The target was a DUF424 domain-containing protein from unclassified archaea.

Target sequence: MHGLRRQVPHKNMIFSKTHKSGNELLLSACDSSLIGSKLTNGEGGVIEVSENFYGNTETTPEQLLILIRSATIVNLLGQETIKAAAENKICTPENIITIQGVPHAQIFRIF

Starting nanobody, numbered sequentially along the chain: QVQLQESGGGLVQPGGSLRLSCAASGTNLMFRNMGWYRQAPGKERELVASISIGGFTKYAESVEGRFTISRDNVKNTLYLQMNSLKPEDTAMYYCRDLIRGSWGQGTQVTVSS

This is the structural model for those sequences.
Amino acid sequence: MHGLRRQVPHKNMIFSKTHKSGNELLLSACDSSLIGSKLTNGEGGVIEVSENFYGNTETTPEQLLILIRSATIVNLLGQETIKAAAENKICTPENIITIQGVPHAQIFRIF
Amino acid sequence: QVQLQESGGGLVQPGGSLRLSCAASGTNLMFRNMGWYRQAPGKERELVASISIGGFTKYAESVEGRFTISRDNVKNTLYLQMNSLKPEDTAMYYCRDLIRGSWGQGTQVTVSS
């Protein structure tokens, strides 16, 4: 089981991590398959999709929504992660950009 | 209250290098999309480099390959490493939150022989 994670074609997991500074709570989440990837755009920008930033905690769509409700900043990367957030009206098409075909959204929330 | 203080500018010859600093207080730069802007006399401010919350960097075509934006979370400081400087890089340089923020005093970079 353990050695077949890359060969599970139907089920991407969502990884997430919470970062706290003062009263700010940043929730970062991405498709697990993206961890360790390097993404580029046509403008020379590069990001390595970091486990240190996006975490390694498996997060169901339901758990993700709970975490988002308490976060002041939400950073989402990947098709499955964005799908989960969009189905619950967390992000809109205007929030979403694409980096090397991968959707990315960042949302500031005010309570 | 958020305060951003630019420094590190100066007079340099063409081909030279400078590193600009932007020290932040009242905010954590890890939680911000940040950018460096510049304004030459008589021109509009232009974004020359940006770094997203997740670390994704972007550059204006005119500086790509020569400038590098970065931040140090321990020092809560944003940097712009400028290499291979050209006279057309002469400008006042500002750091700023891309979403919101007021303009600071900036730091002057002058590239001349």

All structures and changes in binding were computed by a model assessing predicted interfaces, and none was measured.

The first variant carried R32L, removing a CDR1 arginine that formed a salt bridge with the target's Glu24. When this edit was introduced, the predicted verdict was impairment, and the starting design remained the running best. Leucine found no stable partner. The binder's Arg100 paired with Glu24 instead, but apparently could not make up the loss.

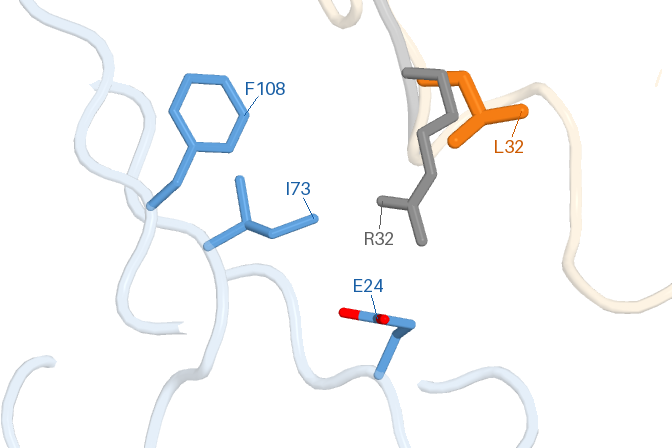
R32L near target Glu24, Ile73 and Phe108, with the old side chain gray, the new one orange and target residues blue. Each close-up shows one of several predicted models, with close polar atoms joined by dashes; a bond that most other predictions lack is treated as absent in the text.

Y59D replaced a CDR2 tyrosine that only grazed target Glu43. With this edit, the binder was predicted to hold the target about as firmly, and tyrosine stayed. Aspartate brushed Glu43 and Gly44, probably too lightly for its charge to matter.

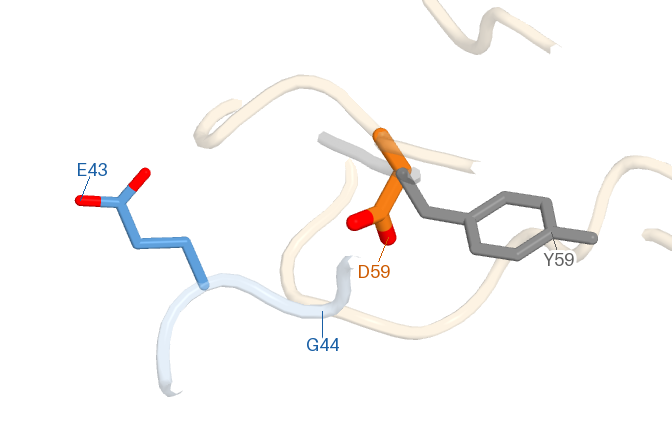
Y59D beside target Glu43 and Gly44.

The binder was next changed by R32G, I53L and F56W. Arg32 had paired with target Glu24; in CDR2, Ile53 had rested against target Leu26, Phe53, Gln106 and Phe108, and Phe56 against target Asn41, Gly45, Ile47 and Ile99. What followed was a large predicted impairment. The complex could not be modelled reliably, so the blame could not be divided, although losing Arg32 had already proved costly alone.

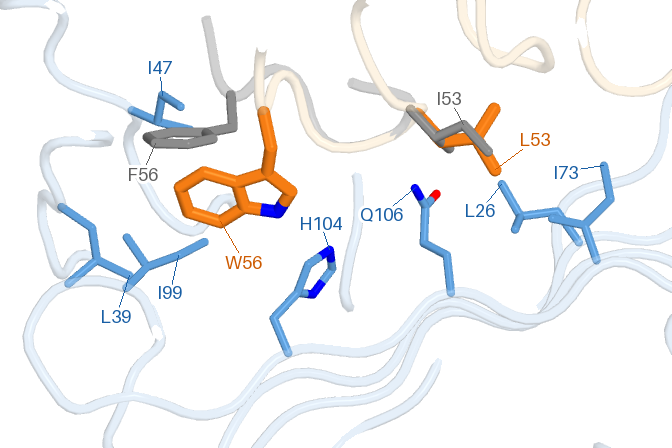
F56W and I53L among target Leu26, Leu39, Ile47, Ile73, Ile99, His104 and Gln106.

M30F altered a CDR1 methionine lying against target His19 and Phe53. In terms of predicted binding, it was neither a gain nor a loss, and it was not retained. Phenylalanine kept both partners and reached Leu26, suggesting that either hydrophobic side chain covered this patch adequately.

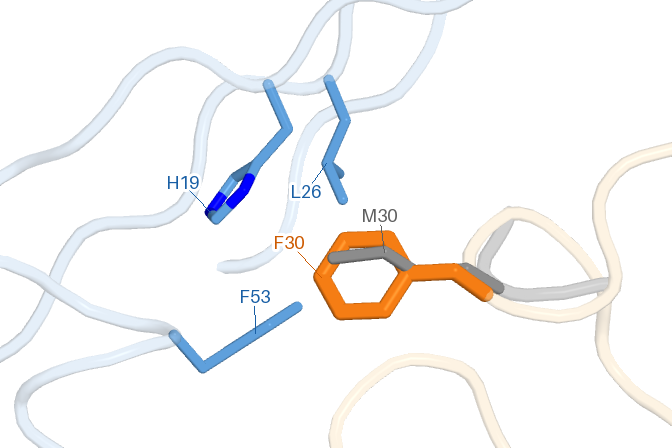
M30F with target His19, Leu26 and Phe53.

S52R replaced a CDR2 serine that had no lasting contact with the target. The change helped predicted binding, and this variant became the running best. Arginine lay along target Ile97, His104 and Gln106, hydrogen bonding to the latter two. The binder's Ile53 traded packing against Gln106 for a backbone hydrogen bond to it and met Asn75, while its Thr57 formed a backbone bond with target Val46. A long side chain with a polar tip seemed to span a gap that serine could not.

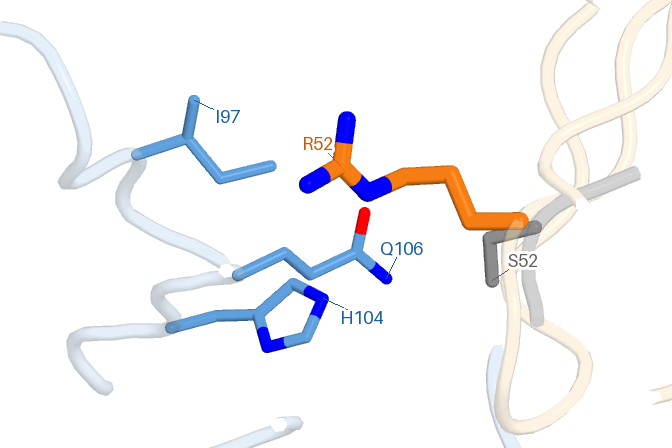
S52R with target Ile97, His104 and Gln106.

F31W enlarged a CDR1 residue nestled among target His19, Lys20, Ser21, Glu24, Leu25, Leu26 and Ile73. When it was introduced, the computed verdict was severe impairment. Tryptophan lost Glu24, Leu25 and Ile73, while the binder's Asn28 parted from target Ser21 and its Met30 from His19. The larger ring probably fitted the site poorly and displaced the loop.

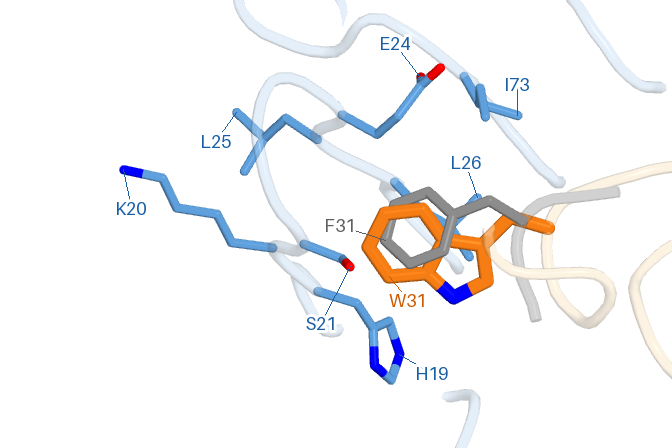
F31W among target His19, Lys20, Ser21, Glu24, Leu25, Leu26 and Ile73.

The next variant combined K58N, Y59H and I99V. In CDR2, Lys58 had skimmed target Asn41, Glu43 and Gly45, and Tyr59 had skimmed Glu43 and Gly44; in CDR3, the binder's Ile99 had leaned on target Phe108. With these edits, the binder was predicted to hold the target more firmly, and all three entered the running best. Asn58 and His59 still touched the target only lightly, and Val99 kept Phe108. The contacts neither explained the gain nor singled out an edit.

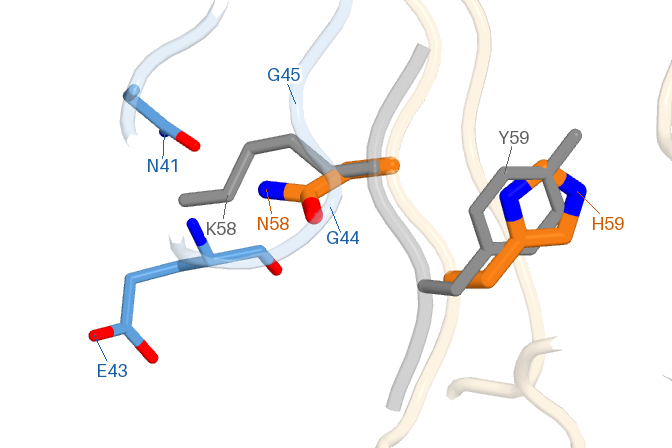
K58N and Y59H beside target Asn41, Glu43, Gly44 and Gly45.

The binder was then changed by F31G, G54W and T57E. Phe31 had filled the site between target His19 and Ile73, Gly54 had lain just within reach of target Ile47, Glu48 and Phe53, and Thr57 had bonded to the backbone of target Val46. A steep fall in predicted binding followed, and no dependable arrangement of the complex emerged. Emptying the aromatic site and crowding position 54 were both plausible causes.

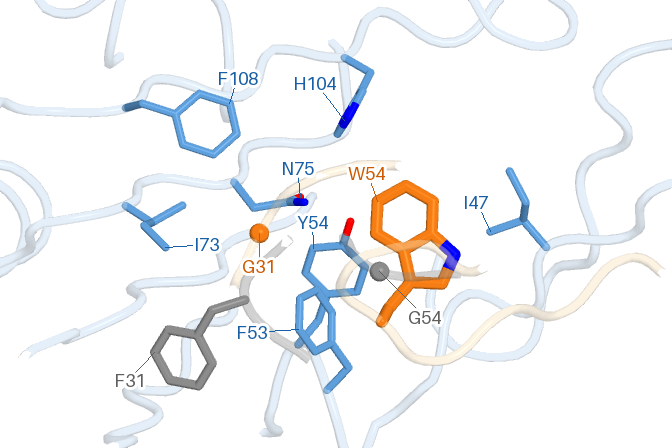
F31G and G54W with target Ile47, Phe53, Tyr54, Ile73, Asn75, His104 and Phe108.

M30N, R52L and G55K came together. Met30 had covered target His19 and Phe53, Arg52 had engaged Ile97, His104 and Gln106, and Gly55 had grazed Val46. In terms of predicted binding, this was a long step backward from the running best. The binder's placement was too uncertain to interpret, though leucine could not have supplied the arginine's side-chain hydrogen bonds.

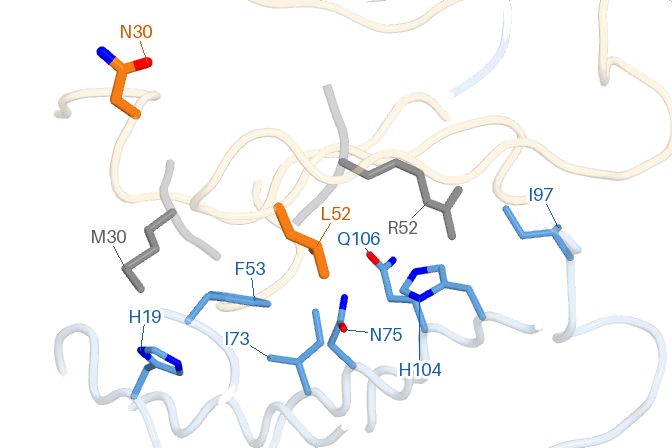
R52L and M30N with target His19, Phe53, Ile73, Asn75, Ile97, His104 and Gln106.

R52S returned serine to the position where arginine contacted target Ile97, His104 and Gln106. The change hurt predicted binding, so arginine stayed. Serine scarcely reached Gln106, and the binder's Ile53 lost both Asn75 and its backbone bond to Gln106. This supported the inference that arginine contributed directly and also positioned its neighbour.

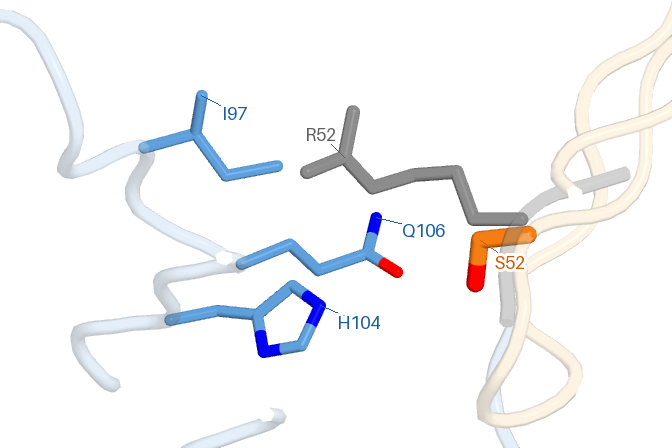
R52S with target Ile97, His104 and Gln106.

G54L added a side chain where glycine sat close to target Ile47, Glu48 and Phe53. When it was introduced, the predicted verdict was a large impairment. Leucine met target Phe53, Tyr54 and His104, but the binder's Met30 lost His19, Arg52 lost its bond to His104, and Ile53 lost Leu26. The added bulk seemed to gain its contacts by shifting the rest of the interface.

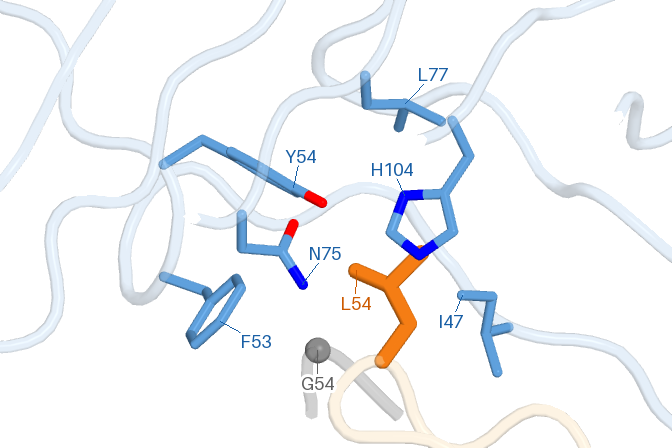
G54L among target Ile47, Phe53, Tyr54, Asn75, Leu77 and His104.

T57W replaced the threonine whose backbone bonded to target Val46. With this edit, the binder was expected to hold the target about as firmly, and threonine was kept. Tryptophan lay against Asn41, Glu43, Gly45 and Ile47, with a backbone bond to Asn41 instead. The binder's Phe56 exchanged target Gly45, Val46 and Ile97 for Leu39 and Leu77, so gains and losses may have cancelled.

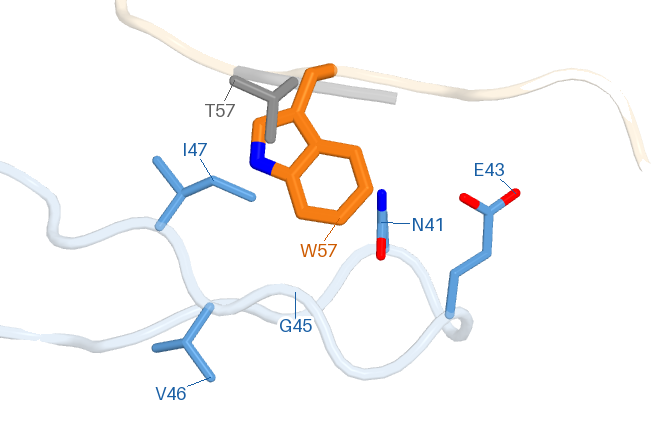
T57W with target Asn41, Glu43, Gly45, Val46 and Ile47.

The binder was changed by F31I at the ring seated between target His19, Leu26, Ile73 and their neighbours. What followed was a large predicted impairment. Isoleucine kept Ser21, Glu24, Leu26 and Ile73 but missed His19, Lys20 and Leu25, and the binder's Asn28 again left Ser21. Together with the tryptophan result, this suggested that the site required phenylalanine's size and flat shape as well as its hydrophobicity.

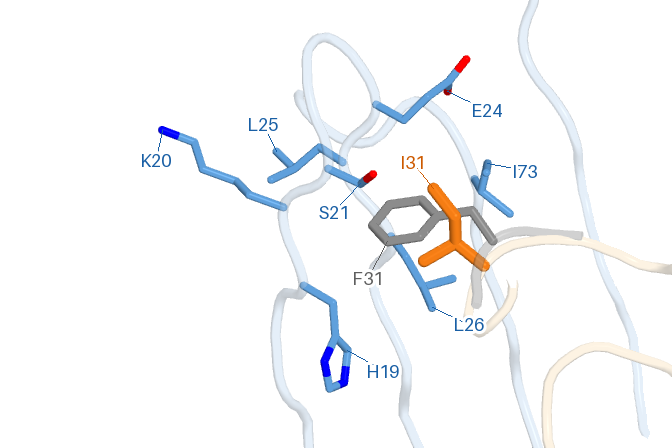
F31I among target His19, Lys20, Ser21, Glu24, Leu25, Leu26 and Ile73.

Another variant joined R52L, F56W and V99R. Arg52 had bonded to target His104 and Gln106, Phe56 had covered target Gly45, Val46, Ile47, Ile97 and Ile99, and Val99 had touched Phe108. In terms of predicted binding, it was a step backward from the running best. Leu52 only brushed Gln106, Trp56 lost Gly45 and Val46, and Arg99 kept Phe108. Removing Arg52 could have accounted for the decline, but the edits were not separated.

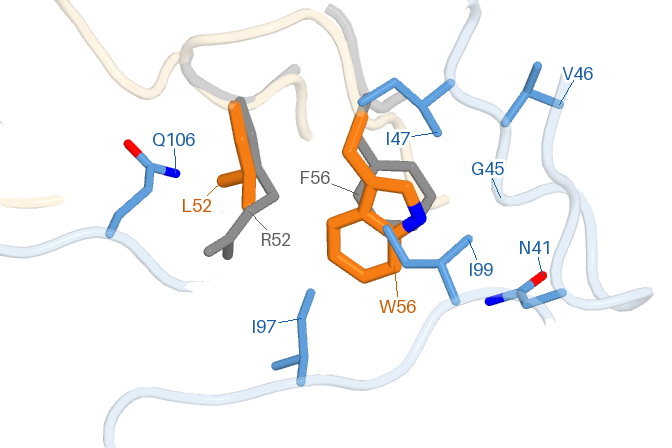
F56W and R52L with target Asn41, Gly45, Val46, Ile47, Ile97, Ile99 and Gln106.

N58S shortened a residue in light contact with target Glu43, Gly44 and Gly45. The change hurt predicted binding and was dropped. Serine no longer reached Gly44, and the binder's Phe56 lost target Ile97. These small differences offered only a weak explanation, perhaps a looser seating of CDR2.

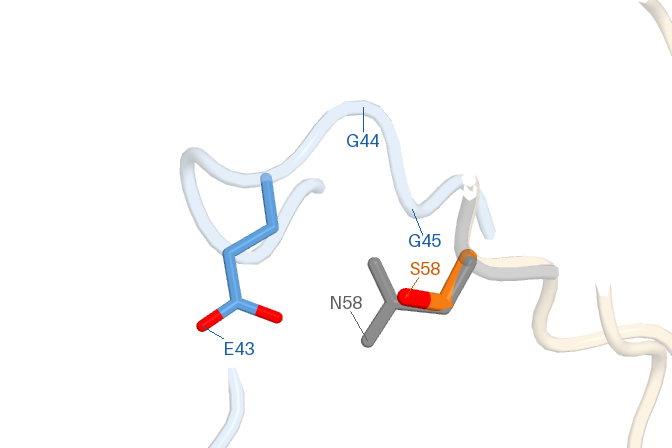
N58S beside target Glu43, Gly44 and Gly45.

M30H, R52W and T57W were applied together, replacing the residues that met target His19 and Phe53, the patch around Gln106, and Val46, respectively. Once they were introduced, the computed verdict was severe impairment. His30 merely grazed Phe53, Trp52 touched Ile97 and His104 without hydrogen bonding, and Trp57 met only Gly45. Since T57W alone had been neutral, the other edits or their combination were the likelier cause.

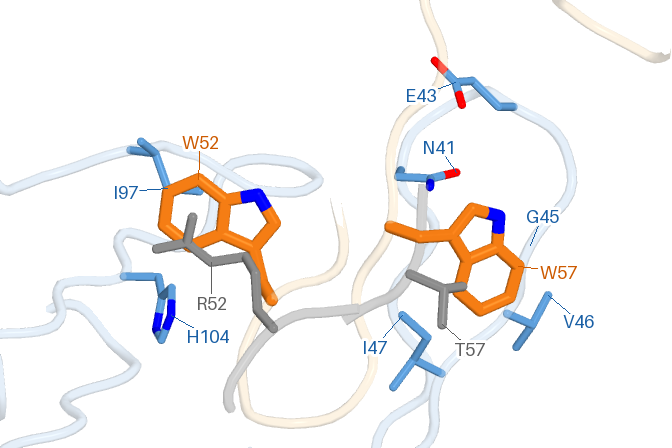
R52W and T57W with target Asn41, Glu43, Gly45, Val46, Ile47, Ile97 and His104.

I53V, G54L and F56Y all fell within CDR2. Ile53 had contacted target Leu26, Phe53, Asn75, Gln106 and Phe108, Gly54 had skirted Ile47, Glu48 and Phe53, and Phe56 had covered Gly45 to Ile47, Ile97 and Ile99. With these edits, the binder was predicted to hold the target far less firmly. Val53 retained only Leu26 and Phe108, Leu54 met Ile47 and His104, and Tyr56 gained a bond to Asn41, while the binder's Thr57 lost its bond to Val46. G54L had been very damaging alone and may have sufficed here.

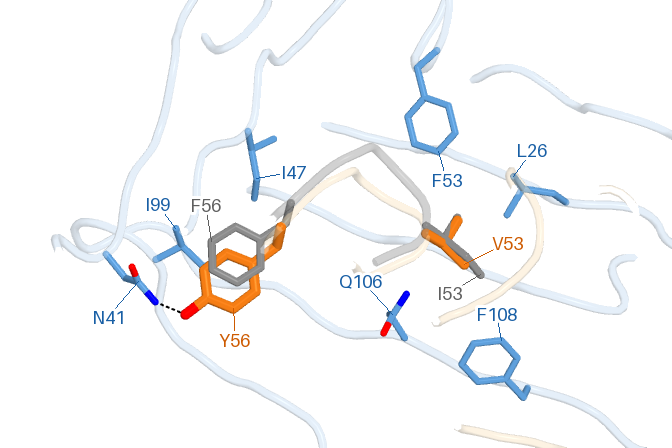
F56Y and I53V with target Leu26, Asn41, Ile47, Phe53, Ile99, Gln106 and Phe108.

The binder was changed by N58V, where asparagine skimmed target Glu43, Gly44 and Gly45. What followed was a predicted enhancement, and this variant became the running best. Valine settled against Gly45, and the binder's His59 gained a backbone bond with Gly44. The bonds from Arg52 to His104 and from Ile53 to Gln106 were lost, evidently at an affordable cost. Valine favors an extended backbone more than asparagine or serine does, which may have helped this segment align with the target.

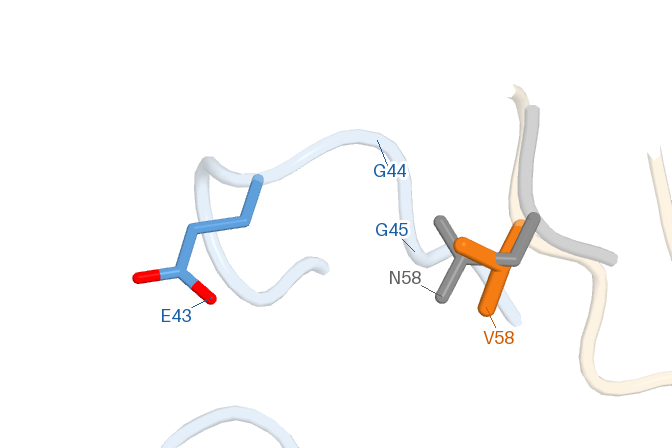
N58V beside target Glu43, Gly44 and Gly45.

V99I restored the original CDR3 residue where valine touched target Phe108 and Phe111. In terms of predicted binding, it was neither a gain nor a loss, and valine stayed. Isoleucine kept only Phe108, and either branched side chain seemed adequate. This hinted that the earlier joint gain had owed more to positions 58 and 59.

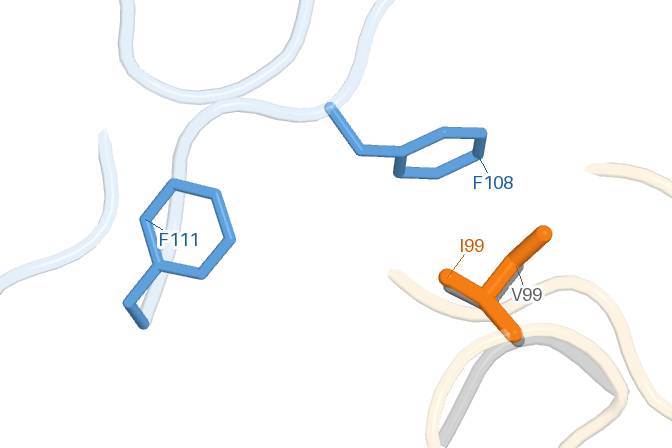
V99I with target Phe108 and Phe111.

The best design overall carried S52R, K58V, Y59H and I99V relative to the start. It was predicted to bind far better than the starting nanobody, and its interface was modelled with confidence.

Final sequence: QVQLQESGGGLVQPGGSLRLSCAASGTNLMFRNMGWYRQAPGKERELVASIRIGGFTVHAESVEGRFTISRDNVKNTLYLQMNSLKPEDTAMYYCRDLVRGSWGQGTQVTVSS

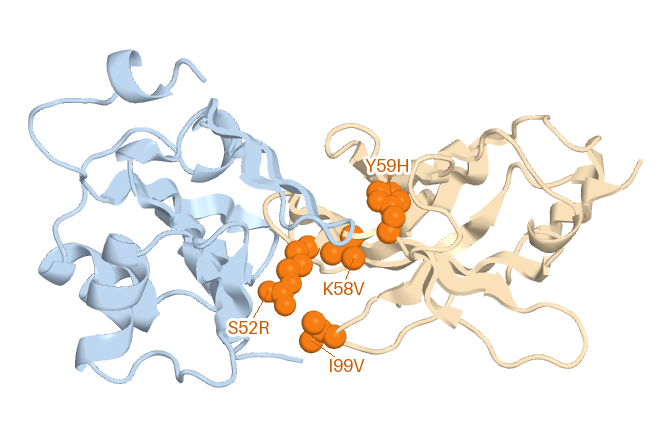
The whole final complex, with the target pale blue, the binder pale orange and side chains that differ from the start as orange spheres.

For this target, the predictions favored a binder with phenylalanine at position 31, filling the site between target His19, Leu26 and Ile73, and arginine at 32, pairing with Glu24. They favored a long hydrogen-bonding arginine at 52, reaching target Ile97, His104 and Gln106, and valine at 58, beside backbone pairing with Gly44 and Val46. The binder's Ile53 and Phe56 covered hydrophobic surfaces around target Leu26 and Ile47, although neither was tested alone. Positions 30 and 99 accepted similar hydrophobic residues, and 57 and 59 tolerated larger changes. The predictions argued against resizing Phe31, removing either Arg32 or Arg52, placing serine at 58, or adding bulk at Gly54, where new contacts came at the expense of established ones.